Student: The target is a PRC-barrel domain protein from Bacillaceae: MRTFSLLKGLPVYELKSGEKIGDIYDLNISSSGIVKGILIKNGDFFRKSYMIRIENITDFGLDGVMVQDKKVLEPINSPDYTLEHKQSLTGKMIMSNKGDKLGLLEDVYFLEEMGTIVGYELTDGFFSDITEGKRVVKTADPPAIGKDAIIVNVKTT

The starting minibinder is: SPRAHGTYEEISAIFDLFDEVLEEAEKNGKSTKGPIRAFKEAINGGMPADEVLAMLEELKKAAQ

Backbone model:
């Protein structure tokens, strides 16, 4: 299980050559709330951006992410959502299926095997240094991602 | 460390216990930042599931 905050800025290496091929800057998240892949930037001069599909990641290491061969790099074709860039999800309101405001999205917890999102880390405010009580809401079901909010299913007692 | 029933069941148990830790901290007016940081570091460091569960039990006691 990983969080985006711990992947952000990590290098990506090609096992075949030992070459660093880029740094992680975001996730590509599907309209059904699944992590499809990581977004990386390659090179200082050209600032080229690529996607690597989660099924093409060989290993998630502590200090870097491994792929077998750099041929797994894909051009970015209009991602459904990202966390911090185009169609960003960070800072969106998370609401329960019962109409309760849960907080603002800060991070996602996901499984490496298929990119299933299993938890949402929430905050009360975007600009507060004294934001107390970050929350994490577990989810077992796909979210409904809308223009104004993300609707998540919460367990009933 | 032994696995009881598989990865999905272990992950679900970890999240259920983590949610209890955060609920207890909020209930008692304590910050959740420490527990969240400890949890994120443990999973990123590859801590075995049984050790994660043991750590979360101790965090729950500390939150009471």
């Amino acid at each position: 299980m990983r969080t985006f905050s711990l992947l952000k800025g990590l290098p990506v290496y090609e096992l075949k050559s030992g070459e660093k091929i880029g740094d992680i800057y975001d996730l590509n998240i599907s309209s059904s709330g699944i992590v499809k892949g990581i977004l990386i930037k390659n090179g200082d001069f050209f600032r080229k951006s690529y996607m690597i599909r989660i099924e093409n990641i060989t290993d998630f290491g502590l200090d870097g992410v491994m792929v077998q061969d750099k041929k797994v790099l894909e051009p970015i074709n209009s991602p459904d959502y990202t966390l911090e860039h185009k169609q960003s999800l960070t800072g969106k309101m998370i609401m329960s299926n019962k109409g309760d405001k849960l907080g603002l999205l800060e991070d996602v917890y996901f499984l490496e095997e298929m990119g299933t999102i299993v938890g949402y880390e929430l905050t009360d405010g975007f600009f507060s240094d004294i934001t107390e009580g970050k929350r994490v809401v577990k989810t077992a079901d796909p979210p409904a991602i809308g223009k104004d909010a993300i609707i998540v299913n919460v367990k009933t007692t | 460390s032994p696995r009881a029933h598989g990865t999905y069941e272990e992950i679900s148990a970890i999240f259920d216990l983590f949610d209890e830790v955060l609920e207890e901290a909020e209930k008692n007016g304590k910050s959740t930042k420490g527990p969240i940081r400890a949890f994120k570091e443990a999973i990123n460091g590859g801590m075995p599931a049984d050790e994660v569960l043991a750590m979360l039990e101790e965090l729950k006691k500390a939150a009471q």

Tutor: All structures and outcomes here are computed predictions about the interface, not measurements.

Student: The first round puts glutamate in place of the binder's Asp19, which grazes target Val136. Does this variant bind less well?

Tutor: No, it is predicted to bind better, and becomes the parent sequence. Glu19 also just grazes Val136, while binder Asp16 now rests against target Lys138, so the benefit may be indirect.

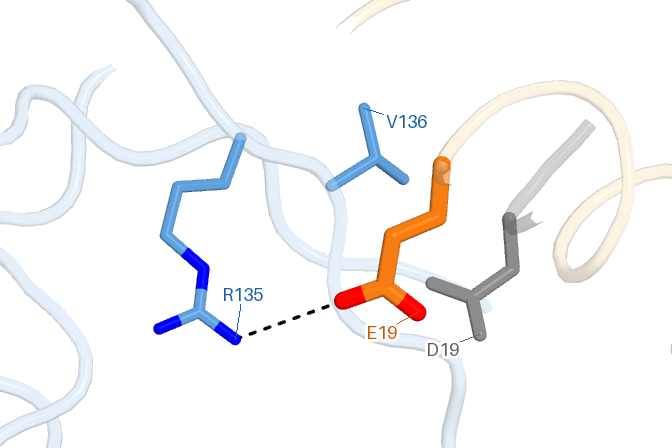
Glutamate (orange) in place of binder Asp19 (gray), with target Arg135 and Val136 (blue). Here and below, any dashes link polar atoms that lie close in one sampled model; the text goes by what most predictions agree on, which may be fewer bonds.

Student: Any benefit from aspartate in place of binder Lys33, which has no steady target contact?

Tutor: None, it's a predicted liability. Asp33 brushes target Glu132 and Lys134, while packing against target Arg135 and Lys138 is lost elsewhere. That may be the cost in this parent sequence.

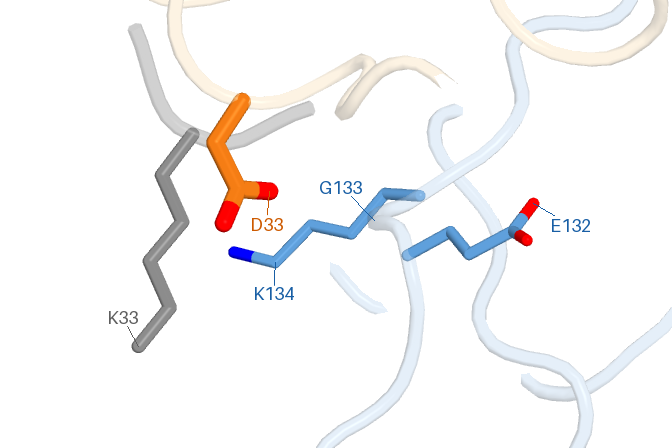
Aspartate in place of binder Lys33, with target Glu132, Gly133 and Lys134.

Student: Next come asparagine in place of binder Pro2, which lacks a target partner, and aspartate in place of Glu19, beside target Val136. Do they loosen the hold?

Tutor: Yes, the modelled hold is reduced. Neither gains a contact. Undoing the Glu19 mutation probably contributes, though Asn2 could too.

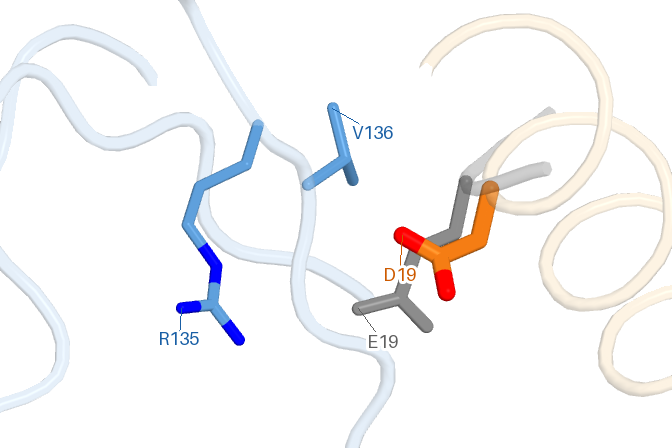
Aspartate in place of binder Glu19, with target Arg135 and Val136.

Student: Ile14, in the binder's first helix, makes no lasting target contact. How does leucine in its place alter the interaction?

Tutor: The predicted interaction is diminished. Leu14 doesn't engage the target either, and the mixed gains and losses elsewhere offer no clear explanation.

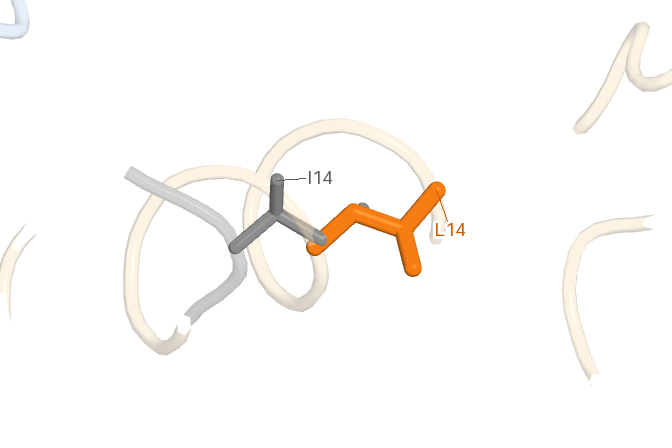
Leucine in place of binder Ile14, with no target residue close enough to draw.

Student: Binder Asp16 forms a salt bridge with target Lys138, and binder Asn44 touches target Arg2 and Leu6. With tyrosine in place of each, is binding weaker?

Tutor: Yes, far weaker in the prediction, and no reliable bound arrangement emerges. Losing the salt bridge is a plausible cause, but the two mutations can't be separated.

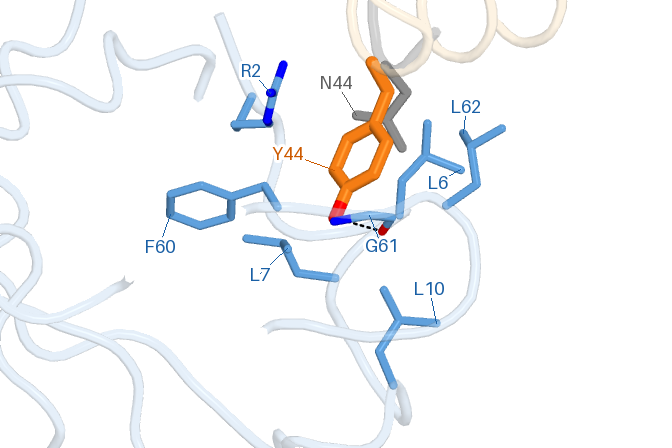
Tyrosine in place of binder Asn44, with target residues including Arg2, Leu6 and Phe60.

Student: Binder Ile11 lies against target Leu111 and Val118, and binder Ser12 hydrogen-bonds to target Lys138. Any benefit from leucine in place of Ile11 plus aspartate in place of Ser12?

Tutor: None, the pair is a large predicted liability. Asp12 makes a salt bridge with Lys138, but Leu11 loses Val118. A poorer hydrophobic fit may outweigh the charge pairing, though either mutation could be responsible.

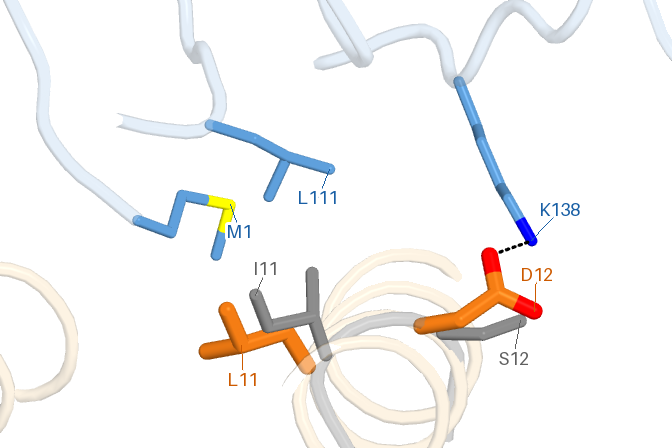
Leucine and aspartate in place of binder Ile11 and Ser12, old binder overlaid on the new pose, with target Met1, Leu111 and Lys138.

Student: Ile43, in the binder's second helix, nestles against target Met1 and Tyr109. Does phenylalanine in its place reduce the hold?

Tutor: Yes, the computed hold drops sharply, and the binder can't be placed with confidence. The ring may be too bulky here.

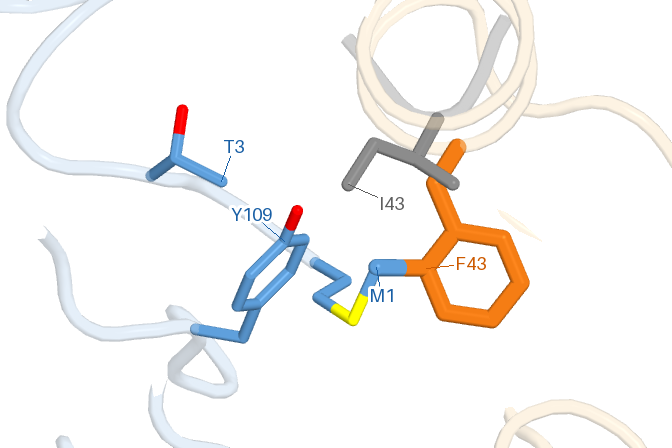
Phenylalanine in place of binder Ile43, with target Met1, Thr3 and Tyr109.

Student: How does valine in place of binder Ile36, which leans on target Lys134, alter the interaction?

Tutor: It leaves the predicted interaction about the same, and the parent sequence keeps isoleucine. Valine still reaches Lys134, so the extra carbon seems dispensable.

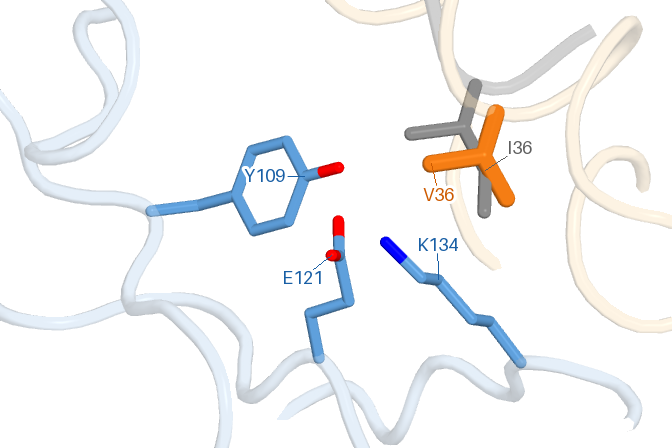
Valine in place of binder Ile36, with target Tyr109, Glu121 and Lys134.

Student: With tryptophan in place of Asp16, the partner of target Lys138, does the binder bind less well?

Tutor: Yes, far less well by prediction, with no trustworthy placement. Tryptophan, like tyrosine earlier, is bulky and uncharged, which suggests that the salt bridge matters.

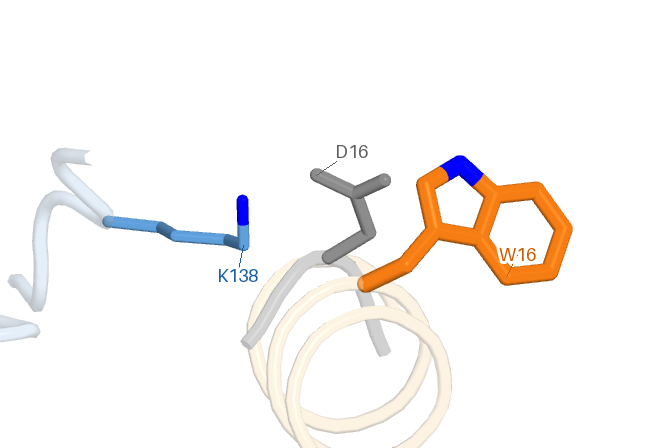
Tryptophan in place of binder Asp16, with target Lys138.

Student: Binder Phe18 touches target Val136, while binder Glu23 has no steady partner. Any benefit from leucine in place of Phe18 with aspartate in place of Glu23?

Tutor: Yes, a predicted benefit, and both enter the parent sequence. Leu18 keeps the Val136 contact, and Asp23 forms a salt bridge with target Arg135. That pairing may help, but neither mutation can be credited alone.

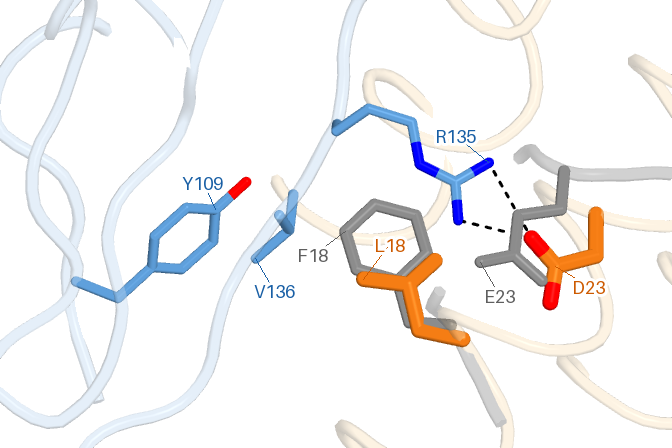
Leucine and aspartate in place of binder Phe18 and Glu23, with target Tyr109, Arg135 and Val136.

Student: Binder Lys33 now rests on the target's Lys134 and hydrogen-bonds to its backbone at Asp129 and Thr131. Does aspartate in place of Lys33 reduce the hold in this setting?

Tutor: No, the modelled hold becomes firmer, and the mutation is kept. Asp33 only skims Lys134, so the contacts don't explain the gain. Since this mutation hurt earlier, its effect apparently depends on the changes at binder positions 18 and 23.

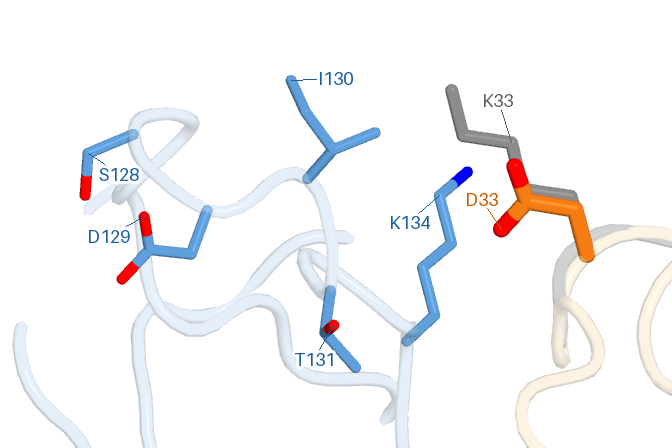
Aspartate in place of binder Lys33, with target residues including Asp129, Thr131 and Lys134.

Student: Binder Phe39 sits against target Tyr109. What does isoleucine in its place do to the interaction?

Tutor: The computed interaction is diminished. Ile39 has no steady target contact, probably because it lacks the reach and flat face of an aromatic ring.

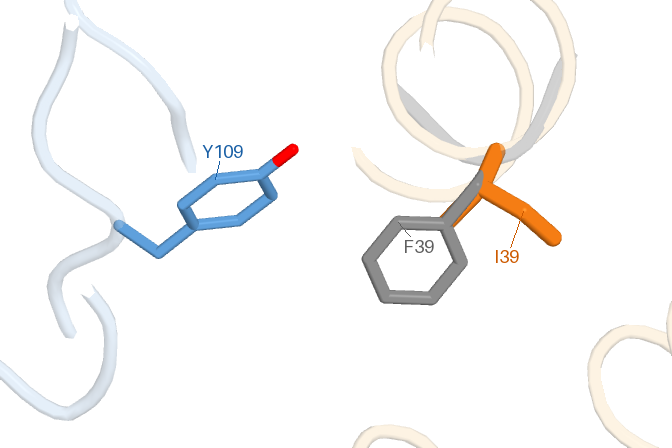
Isoleucine in place of binder Phe39, with target Tyr109.

Student: Does the variant with isoleucine in place of binder Leu22, which contacts target Arg135, bind less well than the parent sequence?

Tutor: Yes, it is expected to bind less well. Ile22 touches both Arg135 and target Val136, but binder Glu26 stops packing against Arg135. Branching nearer the backbone may disturb the local fit.

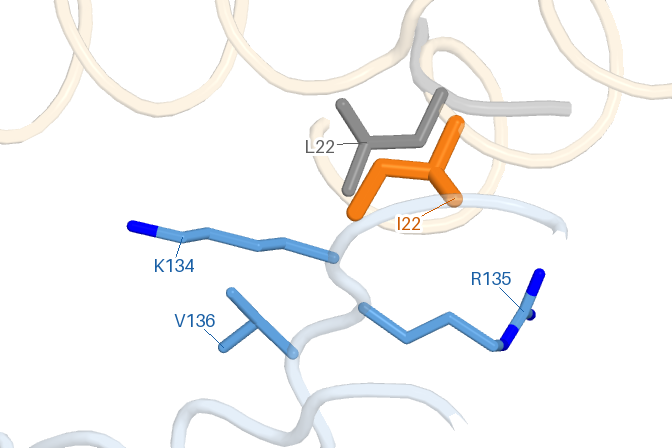
Isoleucine in place of binder Leu22, with target Lys134, Arg135 and Val136.

Student: Binder Ile43 still meets target Met1 and Tyr109. Any benefit from phenylalanine in its place in the current parent sequence?

Tutor: None, it's again a predicted liability. Phe43 keeps Met1 but loses Tyr109, suggesting that the ring can't settle where isoleucine does.

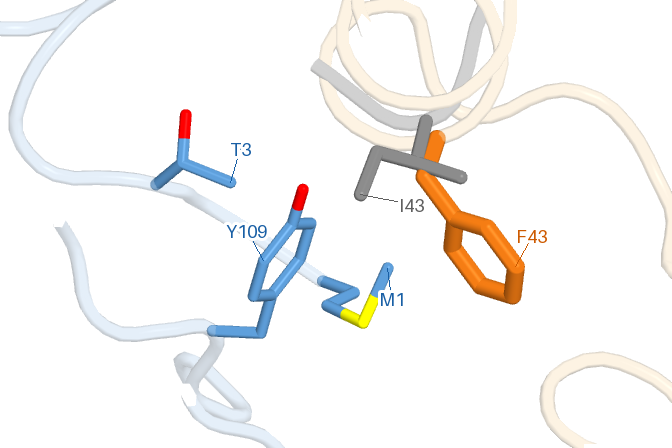
Phenylalanine in place of binder Ile43, with target Met1, Thr3 and Tyr109.

Student: Gly6, in a binder loop, has no stable contact with the target. Does tyrosine in its place weaken the hold?

Tutor: No, the predicted hold becomes firmer, and Tyr6 joins the parent sequence. Both it and binder Ile11 now press against target Met1, probably burying more of that hydrophobic side chain.

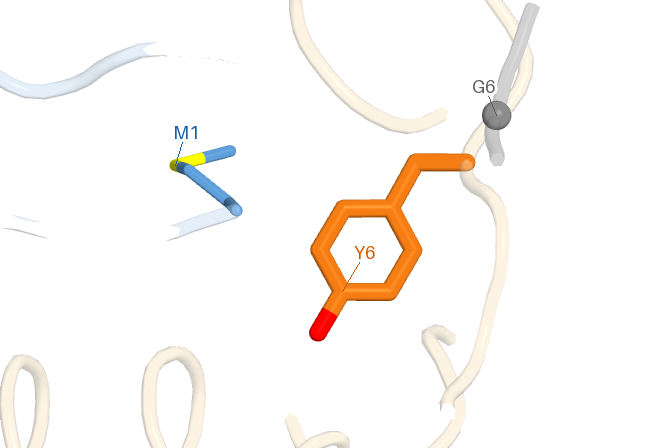
Tyrosine in place of binder Gly6, with target Met1.

Student: How does tryptophan in place of binder Ile43, next to target Met1 and Tyr109, alter the interaction?

Tutor: The modelled interaction is greatly diminished. Trp43 reaches target Met1, Arg2, Tyr109, Leu111 and Val118, but binder Ile11 and Phe15 both lose Met1. The large ring seems to gain contacts at its neighbors' expense.

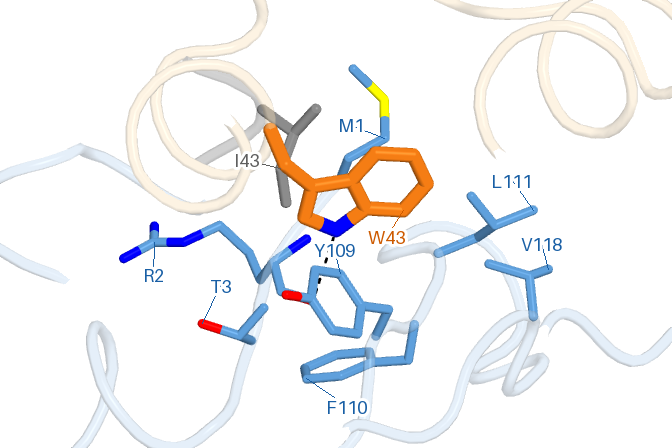
Tryptophan in place of binder Ile43, with target residues including Met1, Arg2, Tyr109, Leu111 and Val118.

Student: Which variant ranks highest overall?

Tutor: The binder carrying Tyr6, Leu18, Glu19, Asp23 and Asp33, predicted to bind far better than the start, with a confidently modelled interface: SPRAHYTYEEISAIFDLLEEVLDEAEKNGKSTDGPIRAFKEAINGGMPADEVLAMLEELKKAAQ

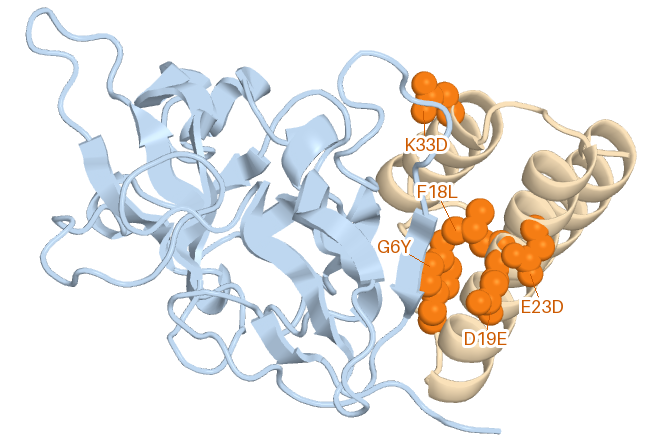
The final complex, target pale blue and binder pale orange, with side chains that differ from the start as orange spheres.

Student: What does this target want from a binder?

Tutor: The predictions favor a closely fitted hydrophobic face over target Met1, Tyr109, Leu111, Val118 and Val136. Binder Phe15 spans much of it, supported by isoleucines at 11 and 43, aromatic rings at 6 and 39, and Leu18.

Around that face, they favor complementary charges: binder Asp16 with target Lys138, binder Asp23 and Glu26 with target Arg135, and binder Lys40 with target Asp107 and Glu121. The roles of Phe15, Glu26 and Lys40 rest on modelled contacts alone. Elsewhere on the binder, position 19 prefers glutamate to aspartate, 36 accepts isoleucine or valine, and Asp33 helps only in the sequence with Leu18 and Asp23.

They disfavor aromatic bulk at binder positions 16 and 43, losing the ring at 39, and Leu11 combined with Asp12. Even swapping isoleucine and leucine at 14 or 22 weakens predicted binding, so shape appears to matter as well as hydrophobicity.